# Substitutions in a nanobody against a PadR-family regulator

The surface this nanobody covered ran from the end of one helix, across a short loop and a pair of β-strands, to the start of the next helix. It belonged to a PadR N-terminal domain-containing transcription regulator from the Terrabacteria group. Nothing was measured at the bench: the structures were computed, and each outcome was judged from the predicted interface.

Target sequence: MRDNVSGGALTETSLLVLLSVYEELHGYGIKLFIEEKTKGRVVLGMGTLYGAIKNLSKKGWIAESSREDGKINYIITEEGKEQVNNEKIRLKRLQNLIDEIGGESNDKN

Starting nanobody: EVQLVESGGGLVQAGGSLRLSCVASGIIVEDSQLAWYRQPPGNERDWVATIVRRSTVYADSVKGRFTVSRDNAKNTLYLQMNSLEPEDTATYYCWDLDNEIWGQGTLVTVSS

Modelled complex:
Amino acid sequence: MRDNVSGGALTETSLLVLLSVYEELHGYGIKLFIEEKTKGRVVLGMGTLYGAIKNLSKKGWIAESSREDGKINYIITEEGKEQVNNEKIRLKRLQNLIDEIGGESNDKN
Amino acid sequence: EVQLVESGGGLVQAGGSLRLSCVASGIIVEDSQLAWYRQPPGNERDWVATIVRRSTVYADSVKGRFTVSRDNAKNTLYLQMNSLEPEDTATYYCWDLDNEIWGQGTLVTVSS
């Protein structure tokens, strides 16, 4: 069980949404944040974005932080920040493995 | 039908404490995304706190002074308010995010 943690990886979409709400943002603001930070590489449709927000909310990784005039703002929770940190560690490990197999010379241990 | 009923409001002196209750029917509080909002006299509703699963988030103005909790057996959401200030004077509302239902509100008045 411990060595077989299932579902440990975040999708790119989930990670980007979590990163976008370290400060409070509404749904369209999240879309624009992601477009800007990825320099246009990731452009989410509103359906995909809404689905991601709903899923992350159900997990307790983001939460509604205000509601006014039809706009819902979201903020990352402490559990959400833990998940971002876990993903950071996972990605570093994968990067190291890629370097080991795909490009490291024998002059490294 | 979904119904939320707040109670526990009243008059309290600055520095005091008060616990609000939100009793739910038609939903299961444990499985729900619920929030507390407040409306100061003459102002718009302000977000206070949200609870989802085991996570809670608080507005900066109440962080460290207010605590949200559940009693699943009583299907009730609580707001424990400590170190109350006159600026906390408001009608407090329980909000069900998924069904978009407000409670009727309970008035809290904090005197200097």

Numbering runs sequentially along each chain and follows no antibody scheme. Each mutant was built from and compared with the reference, meaning the best design up to that point, which at first was the starting nanobody.

## CDR2 and CDR1 at the helix ends

The CDR2 substitution S55Y was predicted to bind worse. The binder's S55 had rested against target T77 and hydrogen-bonded to target E79, whereas the tyrosine mutant could not be placed reliably on the target. Tyrosine keeps a hydroxyl but holds it at the far end of a large ring, which probably suited this close approach poorly.

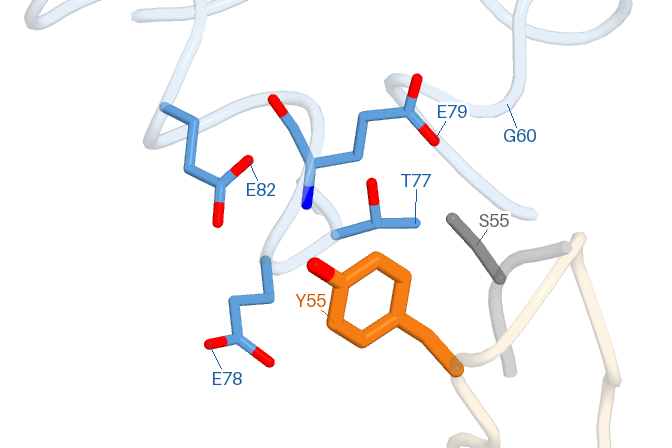
S55Y beside target T77, E78 and E79, with the old side chain in gray, the new one in orange and target residues in blue. Each close-up shows one of several predicted models, with close polar atoms joined by dashes; some don't hold up in repeat predictions, and the text doesn't count them.

Q33L, in CDR1, also lowered predicted affinity. The glutamine had only grazed target S57, yet with leucine the binding mode became uncertain. So light a contact did not explain the loss, though leucine did remove an amide capable of hydrogen bonding.

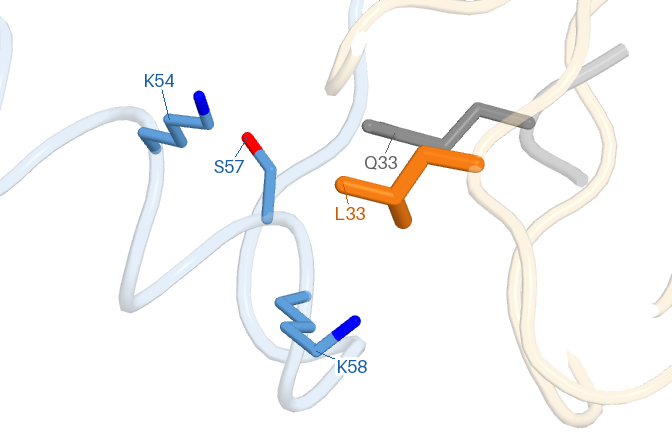
Q33L with target K54, S57 and K58.

## CDR3 beside target R67

The W95L mutant ranked better and became the reference. Both the old tryptophan and the new leucine lay against R67, on the first of the target's two strands. With the partner unchanged, the cause was unclear, but a smaller hydrophobic side chain may have fitted more easily beside the long arginine.

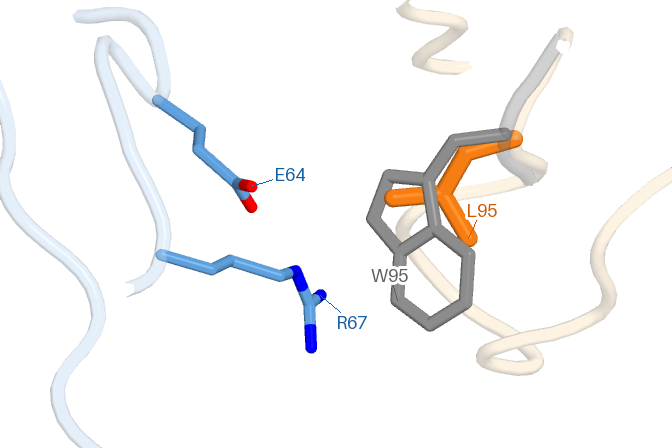
W95L with target E64 and R67.

Predicted affinity increased again with E100D, which was carried forward alongside W95L. Glutamate and aspartate each formed a salt bridge with target R67. Aspartate is one methylene shorter, so it may have held the same charge pair with less flexibility or better geometry.

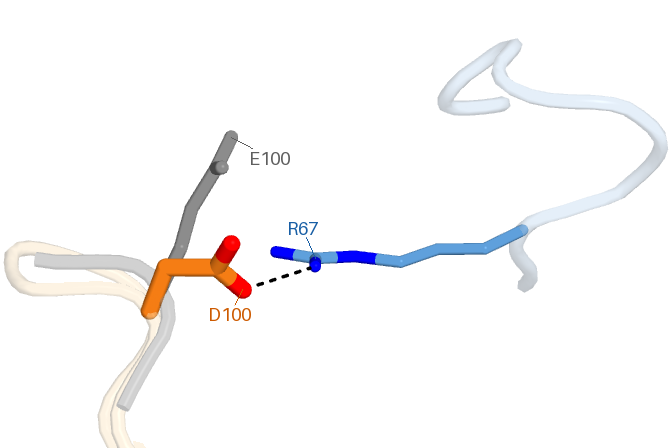
E100D with target R67.

## The CDR loops along the target's loop and strands

Made on this updated reference, S55Y ranked far worse. Here the serine hydrogen-bonded to the backbone of target G60 as well as to E79, and still lay against T77. With tyrosine, there was again no dependable model of the complex. Seeing this in two backgrounds strengthened the inference that the ring was too bulky for the site.

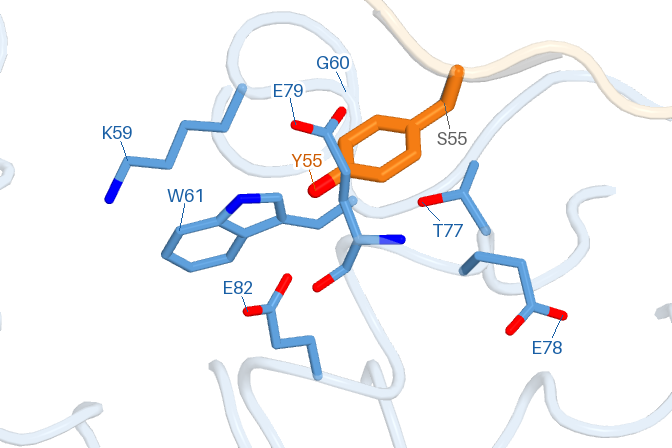
S55Y laid onto the earlier design's pose, with target G60, T77, E78 and E79.

A mutant combining R53S, R54Y and L97S was predicted to bind worse. In the reference, the binder's R53 had leaned on target K59 and G60, R54 had formed a salt bridge with target E79, and L97 had covered target E64. The mutant docked differently, with Y54 against target K54, S53 just reaching that same lysine, and S97 brushing target H26 and K71. Losing both arginines may have loosened CDR2 from its site, but no one substitution could be blamed.

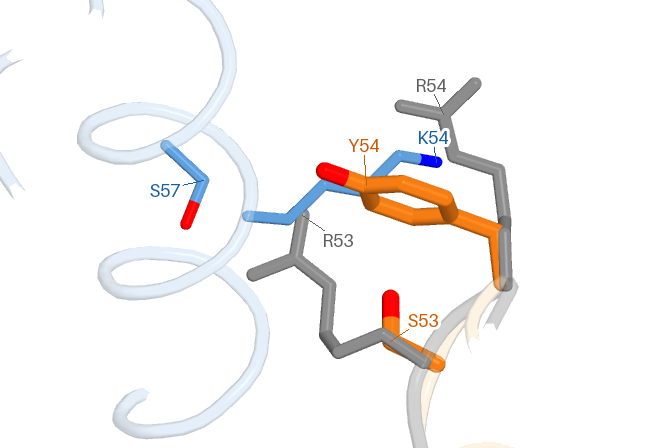
R53S and R54Y with target K54 and S57, the old binder laid onto the new pose.

T50I, in CDR2, brought a large decrease in predicted affinity. The threonine had sat against target A63 and hydrogen-bonded to the backbone of target E64, and the isoleucine mutant had no convincing placement. Isoleucine shares threonine's branching but is larger and lacks the hydroxyl. It could therefore have crowded the strand while leaving a backbone polar group unpartnered.

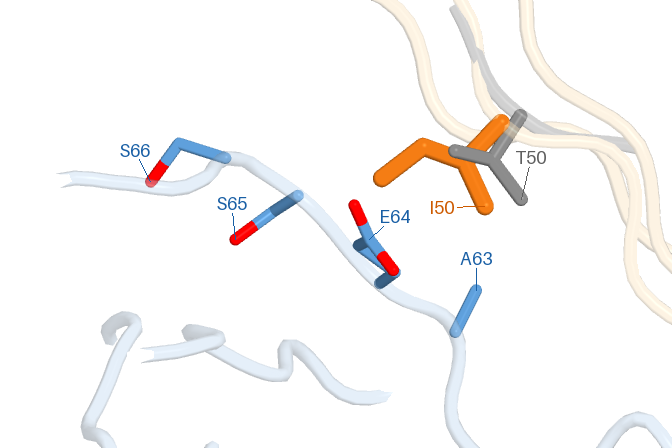
T50I laid onto the earlier design's pose, with target A63, E64, S65 and S66.

The CDR3 mutant D98L ranked worse. Neither aspartate nor leucine kept up any contact with the target, and the differences appeared elsewhere. The binder's Q33 gained a hydrogen bond to the target S57 backbone and R54 settled against target E79, while S55 lost its bond to the target G60 backbone and V57 left target T77. The effect was presumably indirect, perhaps through the shape or charge of CDR3.

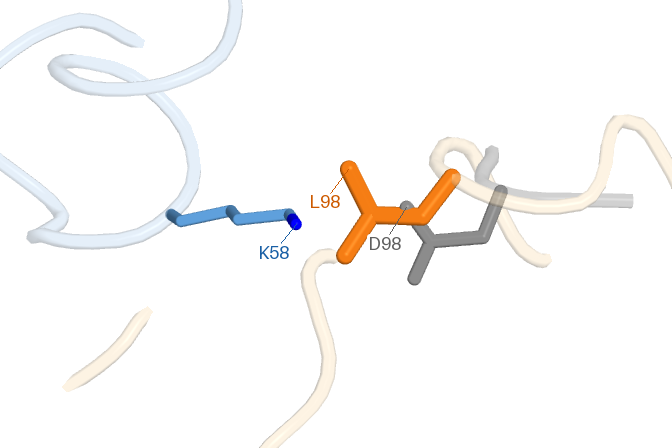
D98L with target K58.

Together, Q33N, R54Y and L95Q were predicted to bind far worse. The reference had Q33 against target S57, R54 paired with target E79, and L95 lightly touching target E64 and R67. The mutant's position on the target was unresolved. It had a shorter amide, one less positive charge and a polar group in place of a hydrophobic one, and any of these could have contributed.

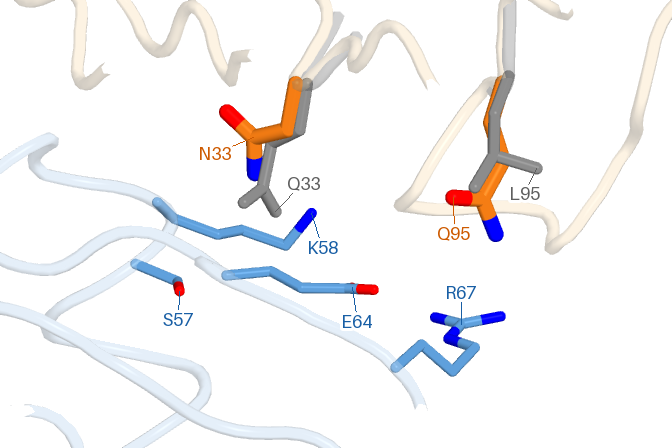
Q33N and L95Q with target S57, K58, E64 and R67.

L97I left predicted affinity essentially unchanged, so the reference kept its leucine. Both isomers lay against target E64, which suggested that this CDR3 contact did not depend on where the side chain branched.

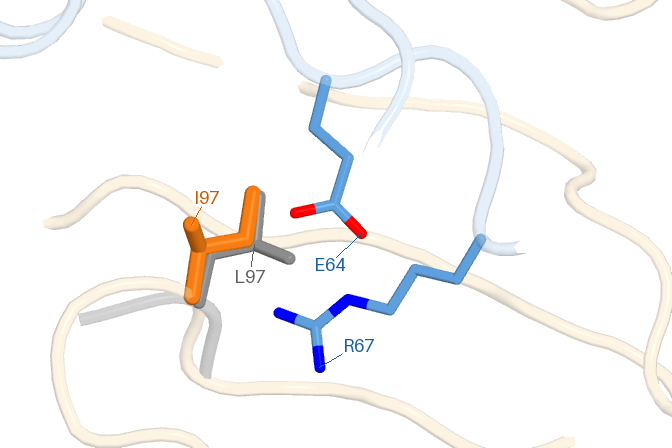
L97I with target E64 and R67.

With S55W, the ranking fell sharply. The serine's contacts with target G60, T77 and E79 gave way to a complex that could not be modelled with any assurance. Tryptophan thus behaved like tyrosine, as expected if there was little room for a ring at the start of the target helix.

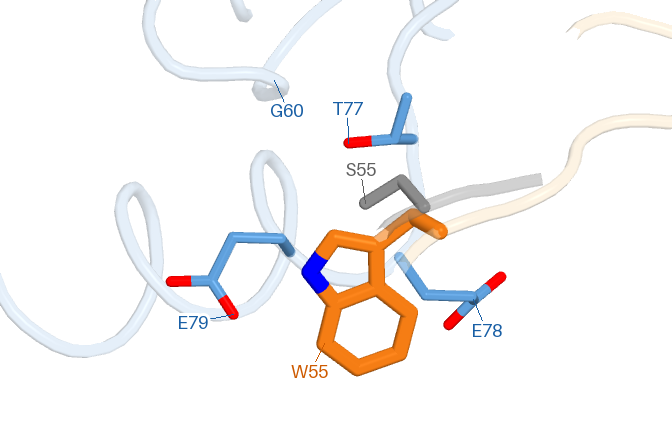
S55W with target G60, T77, E78 and E79.

V57Y, also in CDR2, was predicted to bind much worse. Valine had made a compact hydrophobic contact with target I75 and T77, at the end of the second strand, but the tyrosine mutant found no clear docking position. The ring was probably too large to lie in the same space.

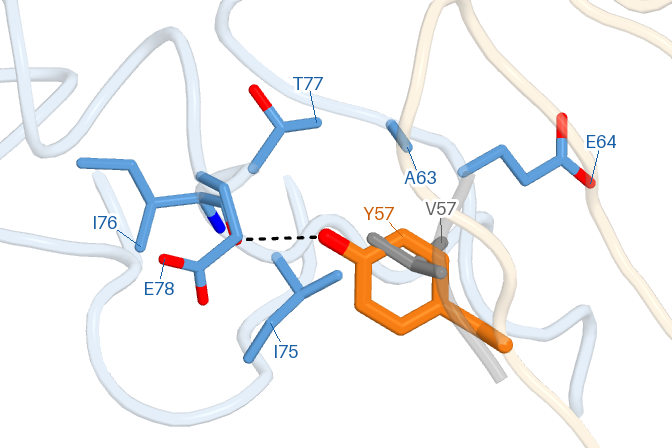
V57Y with target A63, I75 and T77.

Predicted affinity decreased with L95A. Leucine had made light contact with target E64 and R67, and alanine no longer reached the target consistently. The binder's Q33 also came away from target S57, while Y37 and S55 lost their hydrogen bonds to the backbones of target R67 and G60, respectively. Since leucine had outranked both tryptophan and alanine, a medium-sized side chain seemed to support the surrounding interface best.

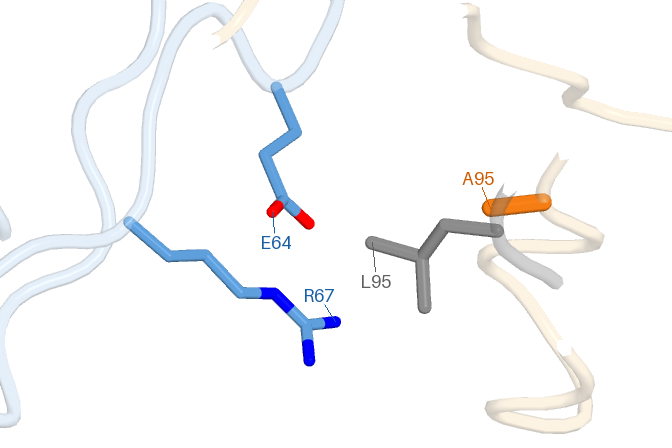
L95A with target E64 and R67.

## CDR2 between target G60 and E79

The V52I mutant ranked worse. Valine had sat against target G60, and isoleucine kept that contact while extending to target S57. The binder's R53 gained a hydrogen bond to the target K59 backbone and R54 moved against target E79, but Q33 lost its contact with target S57 and S55 its bond to G60. The extra carbon may have displaced these neighbors, costing more than the new contacts returned.

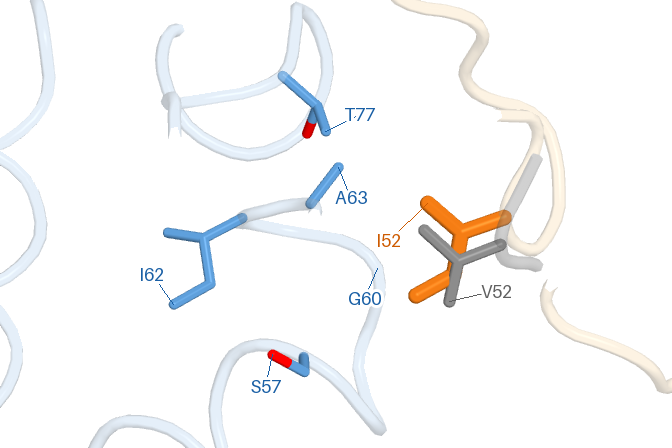
V52I with target S57, G60, I62 and A63.

Combining S55R, V57P and L97D lowered predicted affinity a great deal. The original residues had contacted target G60, T77 and E79 (S55), I75 and T77 (V57), and E64 (L97), whereas the mutant had no trustworthy binding mode. Arginine added bulk, proline restricted the backbone, and aspartate brought a negative charge toward target E64. Each was a plausible cause, and their effects could not be separated.

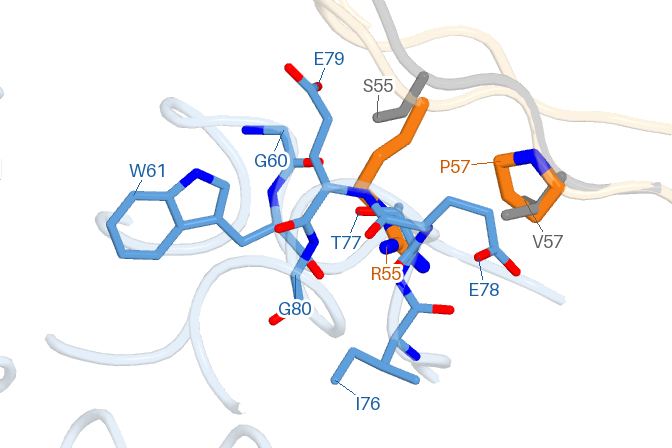
S55R and V57P laid onto the earlier design's pose, with target G60, T77, E78 and E79.

V52S was predicted to bind far worse. Without the valine against target G60, the nanobody could not be positioned reliably. Glycine has no side chain and exposes flat backbone that a small hydrophobic group can cover. Serine was probably too small and polar for that role, and isoleucine a little too large.

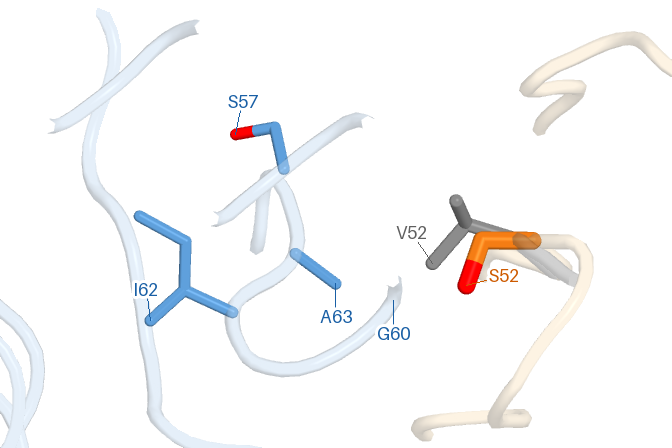
V52S laid onto the earlier design's pose, with target S57, G60, I62 and A63.

The mutant carrying V57Q, L95G and L97I ranked far worse. In the reference, V57 had met target I75 and T77, L95 had skimmed target E64 and R67, and L97 had covered E64. No well-defined complex emerged for the mutant. Because L97I alone had been neutral, the likelier causes were the polar glutamine facing target I75, the missing side chain at binder position 95, or both.

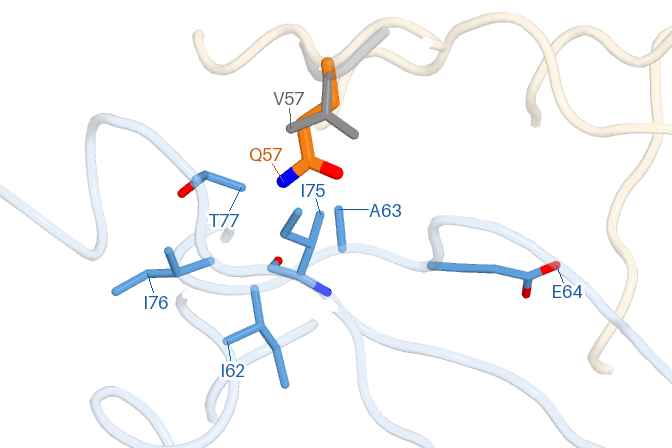
V57Q laid onto the earlier design's pose, with target A63, I75 and T77.

R54K, S55D and L97A together produced a large increase in predicted affinity, and this mutant became the reference. K54 only just reached target E79, where arginine had formed a salt bridge, and A97 kept only a faint contact with target E64. D55 gave up the serine's bond to target G60 but hydrogen-bonded to target T77 and to the backbones of E78 and E79, while lying against T77 and E78.

Backbone NH groups at the start of a helix lack partners within it, and a short carboxylate is well suited to capping them. That may have outweighed the repulsion between D55 and the nearby side chain of target E79. The binder's Q33 also traded its resting contact with target S57 for hydrogen bonds to the S57 and I62 backbones and a contact with A63. Meanwhile, Y37 lost its bond to the target R67 backbone and V57 left target T77. The helix cap was an attractive explanation, but none of the three substitutions was tested alone, so the gain belonged to the set.

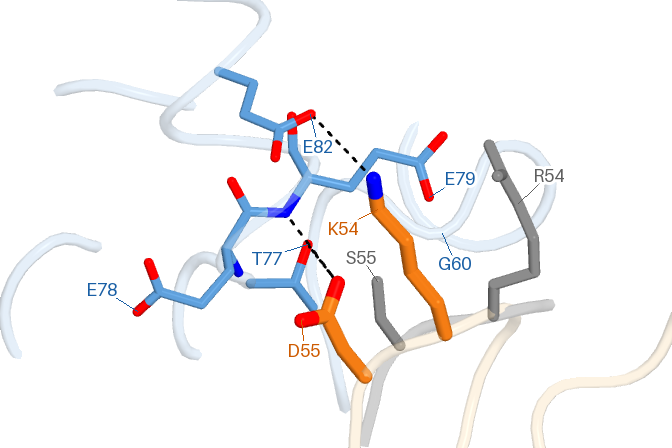
S55D and R54K with target G60, T77, E78 and E79.

## The whole interface

The best design overall carried R54K, S55D, W95L, L97A and E100D. It was predicted to bind far better than the starting nanobody, and its interface was modelled with confidence.

Final nanobody: EVQLVESGGGLVQAGGSLRLSCVASGIIVEDSQLAWYRQPPGNERDWVATIVRKDTVYADSVKGRFTVSRDNAKNTLYLQMNSLEPEDTATYYCLDADNDIWGQGTLVTVSS

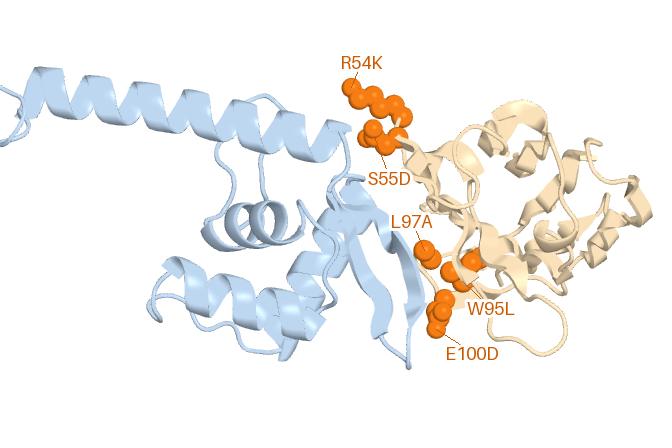
The final complex, with the target in pale blue, the binder in pale orange and the side chains that differ from the start as orange spheres.

The predictions favored polar groups aimed at the target's exposed backbone. In the final model, the binder's Q33 hydrogen-bonded to the backbones of target S57, I62 and E64, T50 to that of E64, and D55 to those of E78 and E79. Glutamine, threonine and a short hydrogen-bonding residue, respectively, were the preferred choices at these positions.

Between them, the predictions favored compact hydrophobic residues, with V52 over target G60 and V57 against target I75. The framework covered the first strand, where Y37 met target E64 and R67, W47 met S65 and S66, and W102 met R67, although these were never varied. Charge pairs flanked the site: binder R53 with target E79, and binder D100 with target R67, where aspartate outranked glutamate. Leucine was the best residue tried at binder position 95, while position 97 accepted isoleucine and, in combination, alanine.

The predictions argued against aromatic rings at binder positions 55 and 57, hydrophobic replacements for Q33, T50 or D98, either isoleucine or serine in place of V52, and trimming L95 to alanine. Overall, they favored small, closely fitting side chains that satisfied the target's backbone over added bulk.